# Fitting a nanobody to a helical patch on a monooxygenase

The target is an antibiotic biosynthesis monooxygenase from Sphingomonadales, possibly a single domain of it. All structures and binding outcomes here are computed predictions, not measurements.

Target sequence: MIRSARWIELVACPGRERDVAAFLIDALPVAQRDEGVRCWFGIRLDHSTFAIFYAFDSGEVGEAQFSAAFAEVLKDRSGSLLSQEPKIRSADVLAAKLREGD

Starting nanobody: QVQLVESGGGLVQAGGSLRLSCVVSGSISKVLSMGWYRQAPGKQRELVAAIILGEGIAYVDSVKGRFTISKDNAKKTVYLQMNSLKPEDTADYFCNLLLYSGRIIDVWGQGTQVTVSS

Folding the sequences together gives this model.
């Protein structure tokens, strides 16, 4: 059962928006190696604002190892790729619907 | 074609250290991740440590603080420094490379055995 989620807000430096988008596209195949992650989204909210949203079963911490590492990778790029450190929010999932059979 | 050759495994007493090496040969496209997995008898292969998206590092919790993954781009080599080894670390250790060249290519080495005696 999906019980936990992470929201990671990313603000690109001016002129680096395409690079942030490319990072999120490249991150997907790596995130797919996380067997405990039930869904993963790289998101663009507006011109300069992006996010990663992913959700997992409670107790599956070790199986979200790659998705958790993305925030650290991106934190090291503050001031060059991002205009601020990633903002990370943890959430409890109160309700979820995923398509079956896919 | 890309090939991975692991070395550095062996028998070591608990508390000891080993350094695993994985030499990458062949033409390398874009590297998404490189790392080490292990498989103990009767168990599924599990992540040990990986370098992702150029510089991000992931470890399984049981090796944090004891194992260190690193790379040497000039030698096309990935290392796993294994300190404070425990009998629970006994396994076949496999190097893995995840590449993109218009599609995802998942490359594995043949493995190197690590045995930790108590």
């Amino acid at each position: 059962m999906i019980r936990s989620a992470r929201w990671i807000e990313l603000v690109a430096c001016p002129g680096r928006e395409r690079d942030v988008a490319a990072f999120l596209i490249d991150a997907l195949p790596v995130a797919q190696r996380d067997e405990g992650v039930r869904c993963w989204f790289g998101i663009r909210l507006d011109h300069s604002t992006f996010a990663i949203f992913y959700a997992f079963d409670s107790g599956e911490v070790g199986e979200a190892q790659f998705s958790a590492a993305f925030a650290e990778v991106l934190k090291d790029r503050s001031g060059s790729l991002l205009s601020q450190e990633p903002k990370i929010r943890s959430a409890d999932v109160l309700a979820a619907k995923l398509r079956e059979g896919d | 074609q890309v090939q991975l050759v692991e070395s550095g495994g062996g028998l070591v007493q608990a508390g000891g250290s080993l350094r695993l090496s994985c030499v990458v040969s062949g033409s390398i496209s874009k590297v998404l991740s490189m790392g080490w997995y292990r498989q103990a008898p009767g168990k599924q292969r599990e992540l040990v440590a990986a370098i992702i998206l150029g510089e991000g590092i992931a470890y399984v919790d049981s090796v944090k603080g004891r194992f260190t993954i690193s790379k040497d781009n000039a030698k096309k080599t990935v290392y796993l420094q294994m300190n404070s080894l425990k009998p629970e670390d006994t396994a076949d250790y496999f190097c893995n490379l995840l590449l993109y060249s218009g599609r995802i290519i998942d490359v594995w080495g043949q493995g190197t055995q690590v045995t930790v005696s108590s």

Numbering is sequential along each chain, not by an antibody scheme.

The binder's CDR2 sits against the target's helices: I52 touches V30, F66 and F70, while L53 lies against F23, D26, A27, V30 and F70 and hydrogen-bonds through its backbone to R77. Binder K30, E55 and D106 form salt bridges with target D26, R77 and R33, respectively. The starting design is the current lead until a variant beats it.

## L53F and G56E

Problem: Is this variant predicted to improve on the current lead?

Solution: No, it is a step backward, with no reliable pose. Binder L53 is closely surrounded, so a rigid ring may fit poorly. G56E also adds bulk and charge where glycine only grazes target V73.

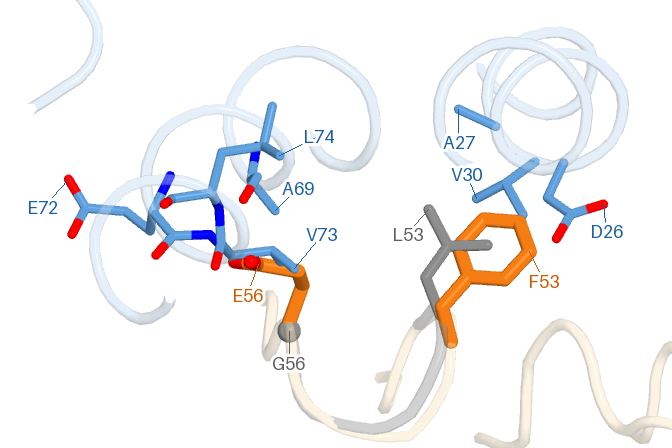
L53F and G56E overlaid on the earlier pose near target D26, V30 and V73, with old side chains gray, new ones orange and target residues blue. The close-ups each come from a single predicted structure, whose polar contacts are dashed; the text counts only contacts that most of the models share.

## I52P and L53E

Problem: True or false: this variant and the current lead are predicted to bind about equally.

Solution: False; the variant does worse, and its placement is uncertain. Proline constrains CDR2, while glutamate brings charge to a largely nonpolar patch beside the target's acidic D26. Either could be costly.

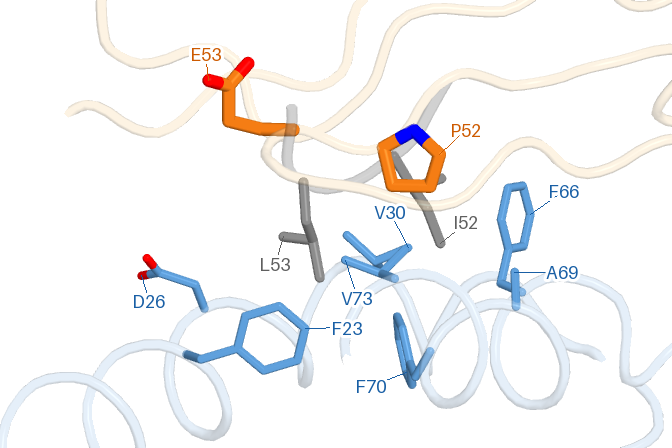
I52P and L53E overlaid near target D26, V30, F66 and F70.

## K30S and A50S

Problem: Do these changes strengthen predicted binding?

Solution: No, it weakens, and no dependable pose emerges. Serine cannot replace binder K30's salt bridge to target D26, and A50S makes a contact with target F66 more polar.

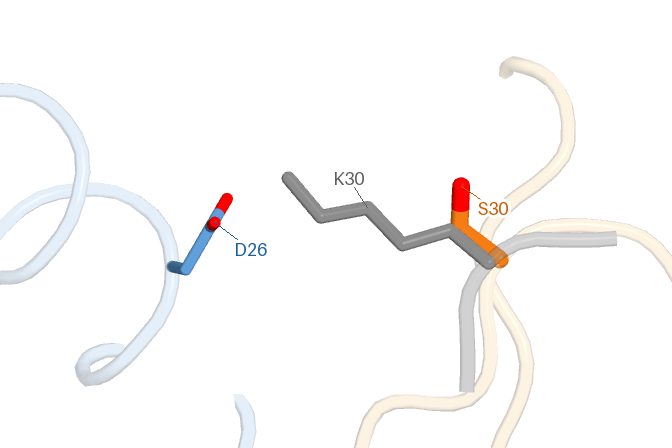
K30S overlaid beside target D26.

## A50H and D106L

Problem: What's the predicted verdict on these changes?

Solution: Unfavourable, with weaker binding and an unresolved pose. Histidine may crowd target F66, and leucine lacks the charge that pairs binder D106 with target R33.

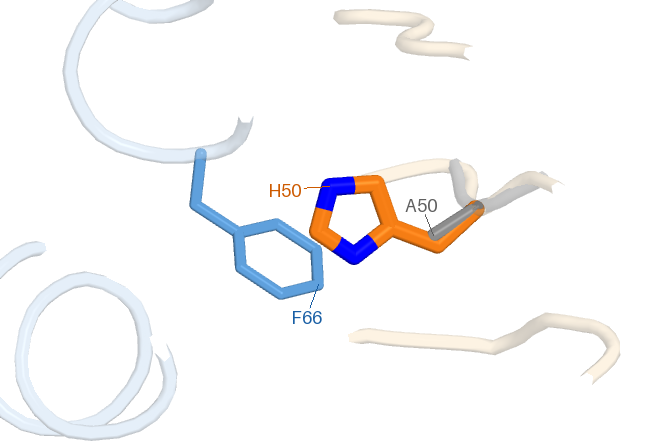
A50H overlaid beside target F66.

## K30N and L98E

Problem: Estimate whether these changes improve, impair or maintain binding.

Solution: They likely impair it greatly. Asparagine gives up the charge facing target D26. Glutamate might seem suited to target R33, but it replaces a leucine resting against that arginine. With no trustworthy pose, the cause stays open.

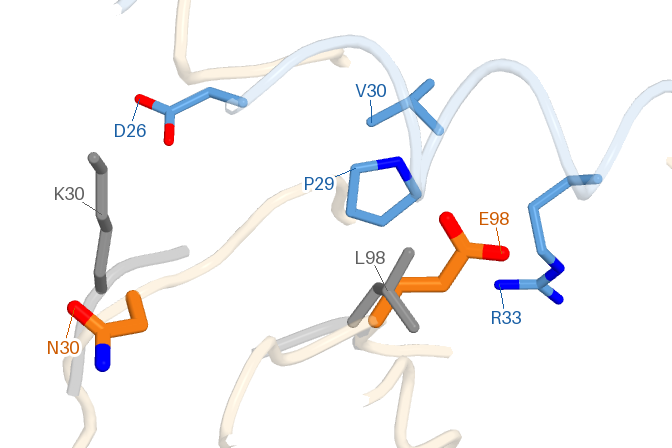
K30N and L98E overlaid near target D26, P29 and R33.

## K30Y and D106N

Problem: Is this variant expected to outdo the current lead?

Solution: No, it falls behind and cannot be placed confidently. Both new side chains can hydrogen-bond, but being neutral, neither can keep the salt bridges to target D26 and R33.

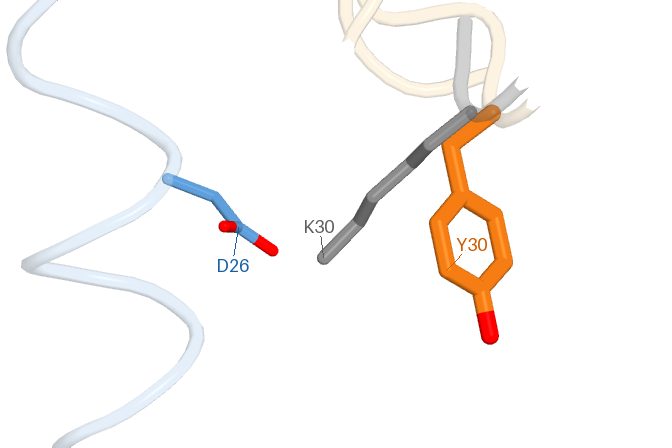
K30Y overlaid beside target D26.

## L32T and I52P

Problem: True or false: these changes leave predicted binding about equal.

Solution: False; it is far worse, without a settled pose. Threonine offers target P29 less nonpolar surface than leucine, and proline may distort the loop covering target V30, F66 and F70.

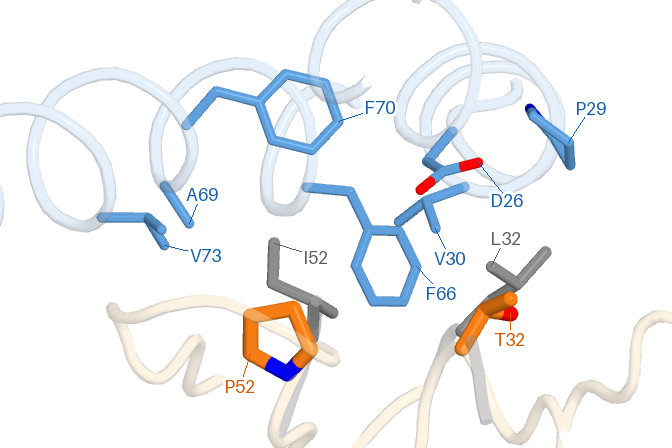
L32T and I52P overlaid near target P29, V30, F66 and F70.

## G56R and I57P

Problem: Do these changes tighten the modelled hold on the target?

Solution: No, it loosens, and the pose is doubtful. Binder G56 and I57 hardly engage the target, so lost contacts explain little. Replacing glycine and introducing proline may reshape CDR2.

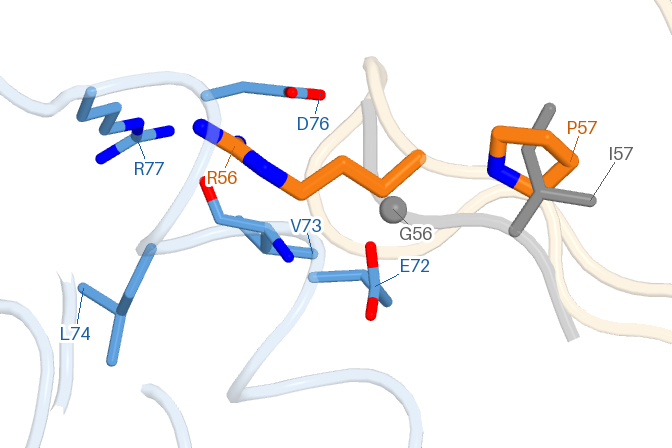
G56R and I57P overlaid near target E72, V73 and R77.

## N96E and L98G

Problem: What's the computed verdict here?

Solution: Unfavourable: binding weakens and no clear pose results. Binder N96 hydrogen-bonds to target R33, and L98 leans on it. Glutamate could attract the arginine, but glycine removes the neighbouring support.

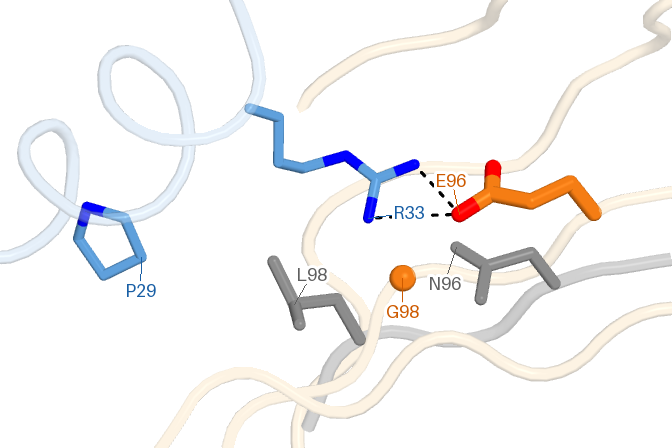
N96E and L98G near target P29 and R33.

## K30E and E55S

Problem: Estimate whether binding rises, falls or holds.

Solution: It likely falls, with the placement uncertain. K30E sets like charges together at target D26, while E55S removes the acid paired with target R77.

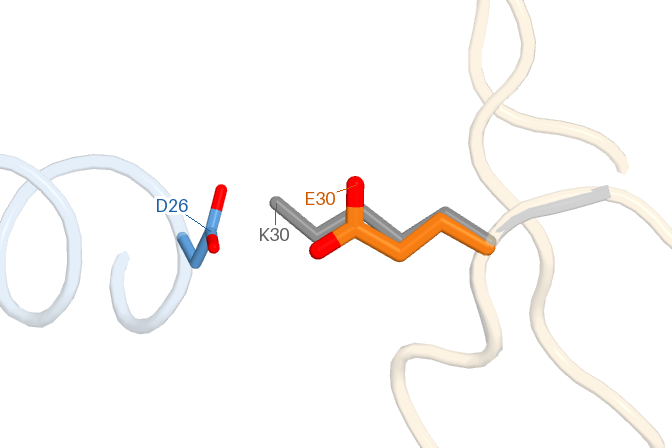
K30E overlaid beside target D26.

## S33F and E55D

Problem: Is this variant a predicted improvement on the current lead?

Solution: Yes, a large one, and it becomes the current lead. Binder S33 has no steady contact, whereas F33 reaches target V30, R33 and F66. The shorter D55 keeps the salt bridge to target R77.

Binder A58 now touches target F66 while A50 no longer does, and binder Y37 loses its hydrogen bond to target R33. The ring plausibly fills unused space, though neither change is tested alone.

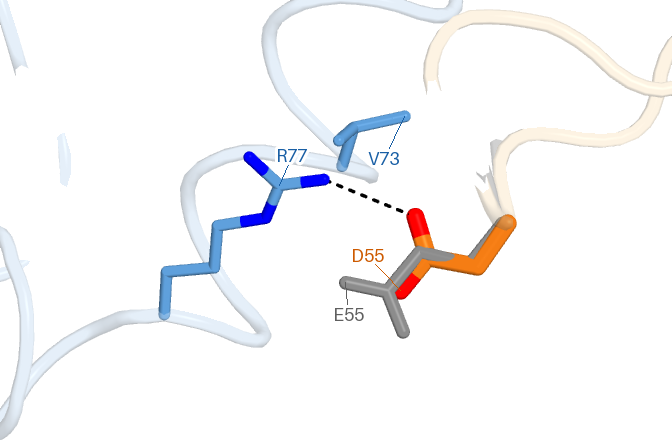
E55D near target V73 and R77.

## I52M and G56R

Problem: True or false: predicted binding stays about level.

Solution: False; it is far worse, and the binder sits differently. Binder M52 only brushes target R33, abandoning V30, F66 and F70, while binder R56 meets target Q65 instead of V73. Branched isoleucine may seat the loop better than flexible methionine, or arginine may displace it.

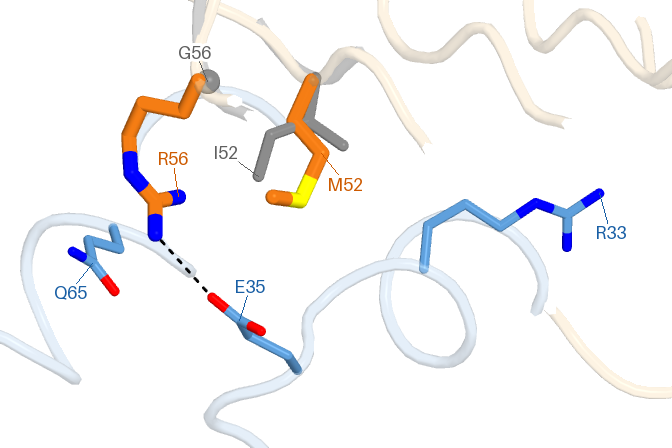
I52M and G56R near target R33, E35 and Q65, with the old binder overlaid on the new pose.

## A58V and Y100K

Problem: Do these changes strengthen computed binding?

Solution: Yes, and this variant becomes the current lead, also keeping F33 and D55. Valine extends alanine's contact with target F66 to Q65. Binder Y100 has no lasting contact, but K100 joins K30 in pairing with target D26. The better packing, the added charge or both could be responsible.

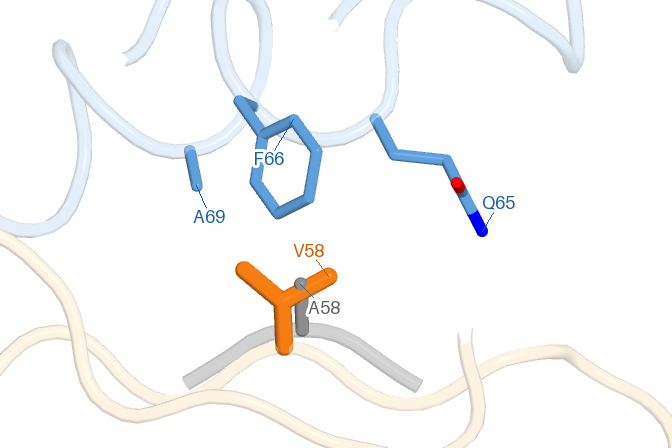
A58V near target Q65, F66 and A69.

## I52D and I104E

Problem: What's the predicted verdict on this pair?

Solution: Strongly unfavourable, with no credible pose. Binder I52 covers target V30, F66 and F70, and I104 rests on target P29. Acids there would probably shed water without finding a charged partner.

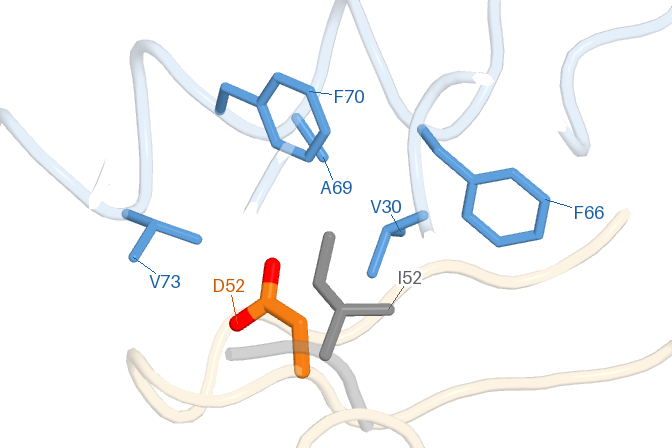
I52D overlaid near target V30, F66 and F70.

## L32K and L98W

Problem: Estimate whether these changes help, harm or preserve binding.

Solution: They likely harm it greatly. Binder K32 gains a salt bridge to target D26, but K30 loses its own, and leucine's contact with target P29 disappears. Binder W98 touches target P29 and R33 just as L98 does. The variant seems to trade away packing merely to relocate a salt bridge.

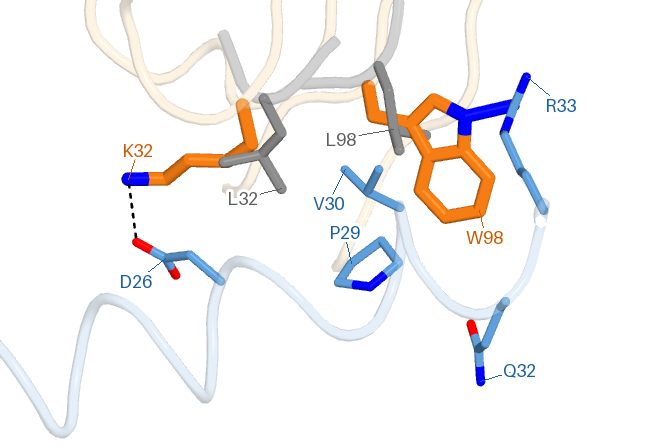
L32K and L98W near target D26, P29 and R33.

## L53W and D55H

Problem: Is this variant predicted to surpass the current lead?

Solution: No, it is a large step backward. Tryptophan keeps leucine's packing partners but loses the backbone hydrogen bond to target R77, and histidine loses the salt bridge there. Binder I52 shifts from target F66 toward A69 and V73, and binder L32 leaves target D26. The larger ring may push the loop out of position.

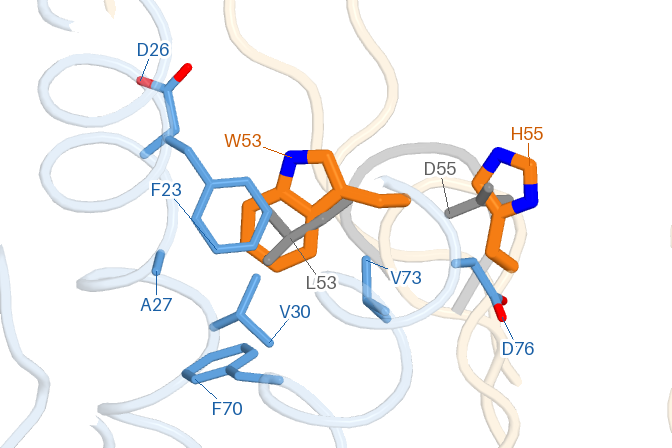
L53W and D55H near target F23, V30, F70 and D76.

## F33Y and D55H

Problem: True or false: this variant matches the current lead in predicted binding.

Solution: False; it does worse. Binder Y33 keeps target F66, but both it and binder L98 lose touch with target R33. Histidine hydrogen-bonds to target D76 instead of pairing with R77. Both D55H variants lose that salt bridge, suggesting it matters, though each carries another change.

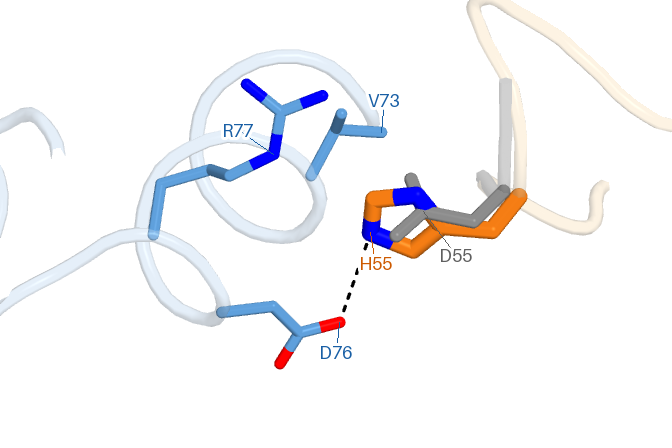
D55H near target V73, D76 and R77.

## L32G and K100R

Problem: Do these changes strengthen the predicted grip?

Solution: No, it gets much weaker. Glycine only skims target D26, P29 and V30, while arginine keeps the D26 salt bridge and adds contact with target I25. Binder I52, L53 and I104 also gain contacts, with target A69, V73 and L28, respectively. These gains apparently cannot offset the missing leucine, though its effect is not isolated.

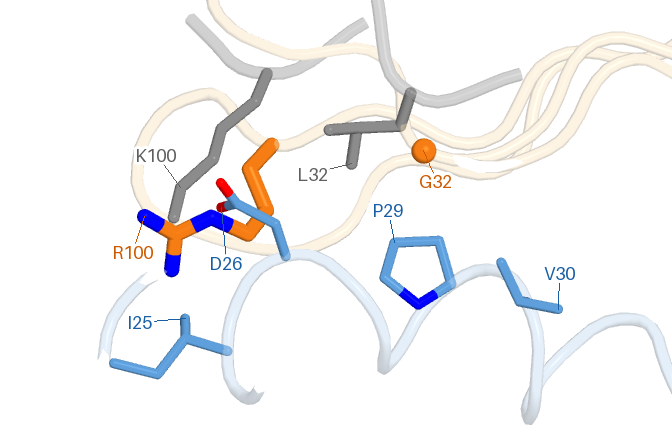
L32G and K100R near target I25, D26, P29 and V30.

## What this target wants from a binder

The best design carries S33F, E55D, A58V and Y100K. It is predicted to bind far better than the start, with a confidently modelled interface.

Final sequence: QVQLVESGGGLVQAGGSLRLSCVVSGSISKVLFMGWYRQAPGKQRELVAAIILGDGIVYVDSVKGRFTISKDNAKKTVYLQMNSLKPEDTADYFCNLLLKSGRIIDVWGQGTQVTVSS

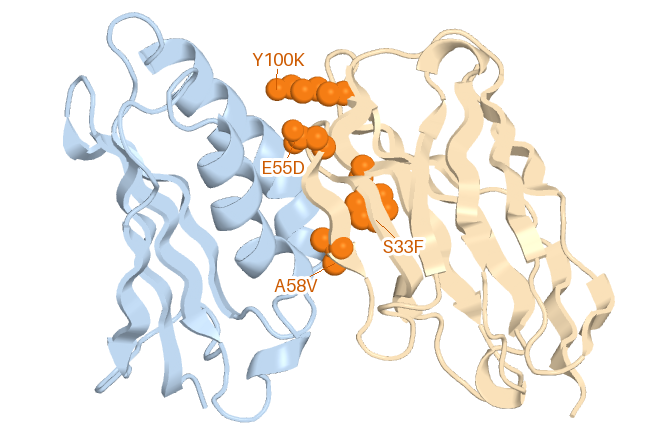
The final complex, with the target pale blue, the binder pale orange and side chains that differ from the start as orange spheres.

Because changes come in pairs, individual preferences are inferences. The predictions favor a nonpolar core: binder I52 and L53 over target V30 and F70, and binder F33, L47, I52 and V58 around target F66. Binder L32, L98 and I104 cover target P29.

Around that core, they favor complementary charges: lysines at binder 30 and 100 for target D26, an acid at binder 55 for target R77, and binder D106, supported by N96's hydrogen bond, for target R33.

They disfavor charge or large rings in place of the core's leucines and isoleucines, prolines in CDR2, bulky replacements for binder G56, shrinking binder L32, and giving up established salt bridges.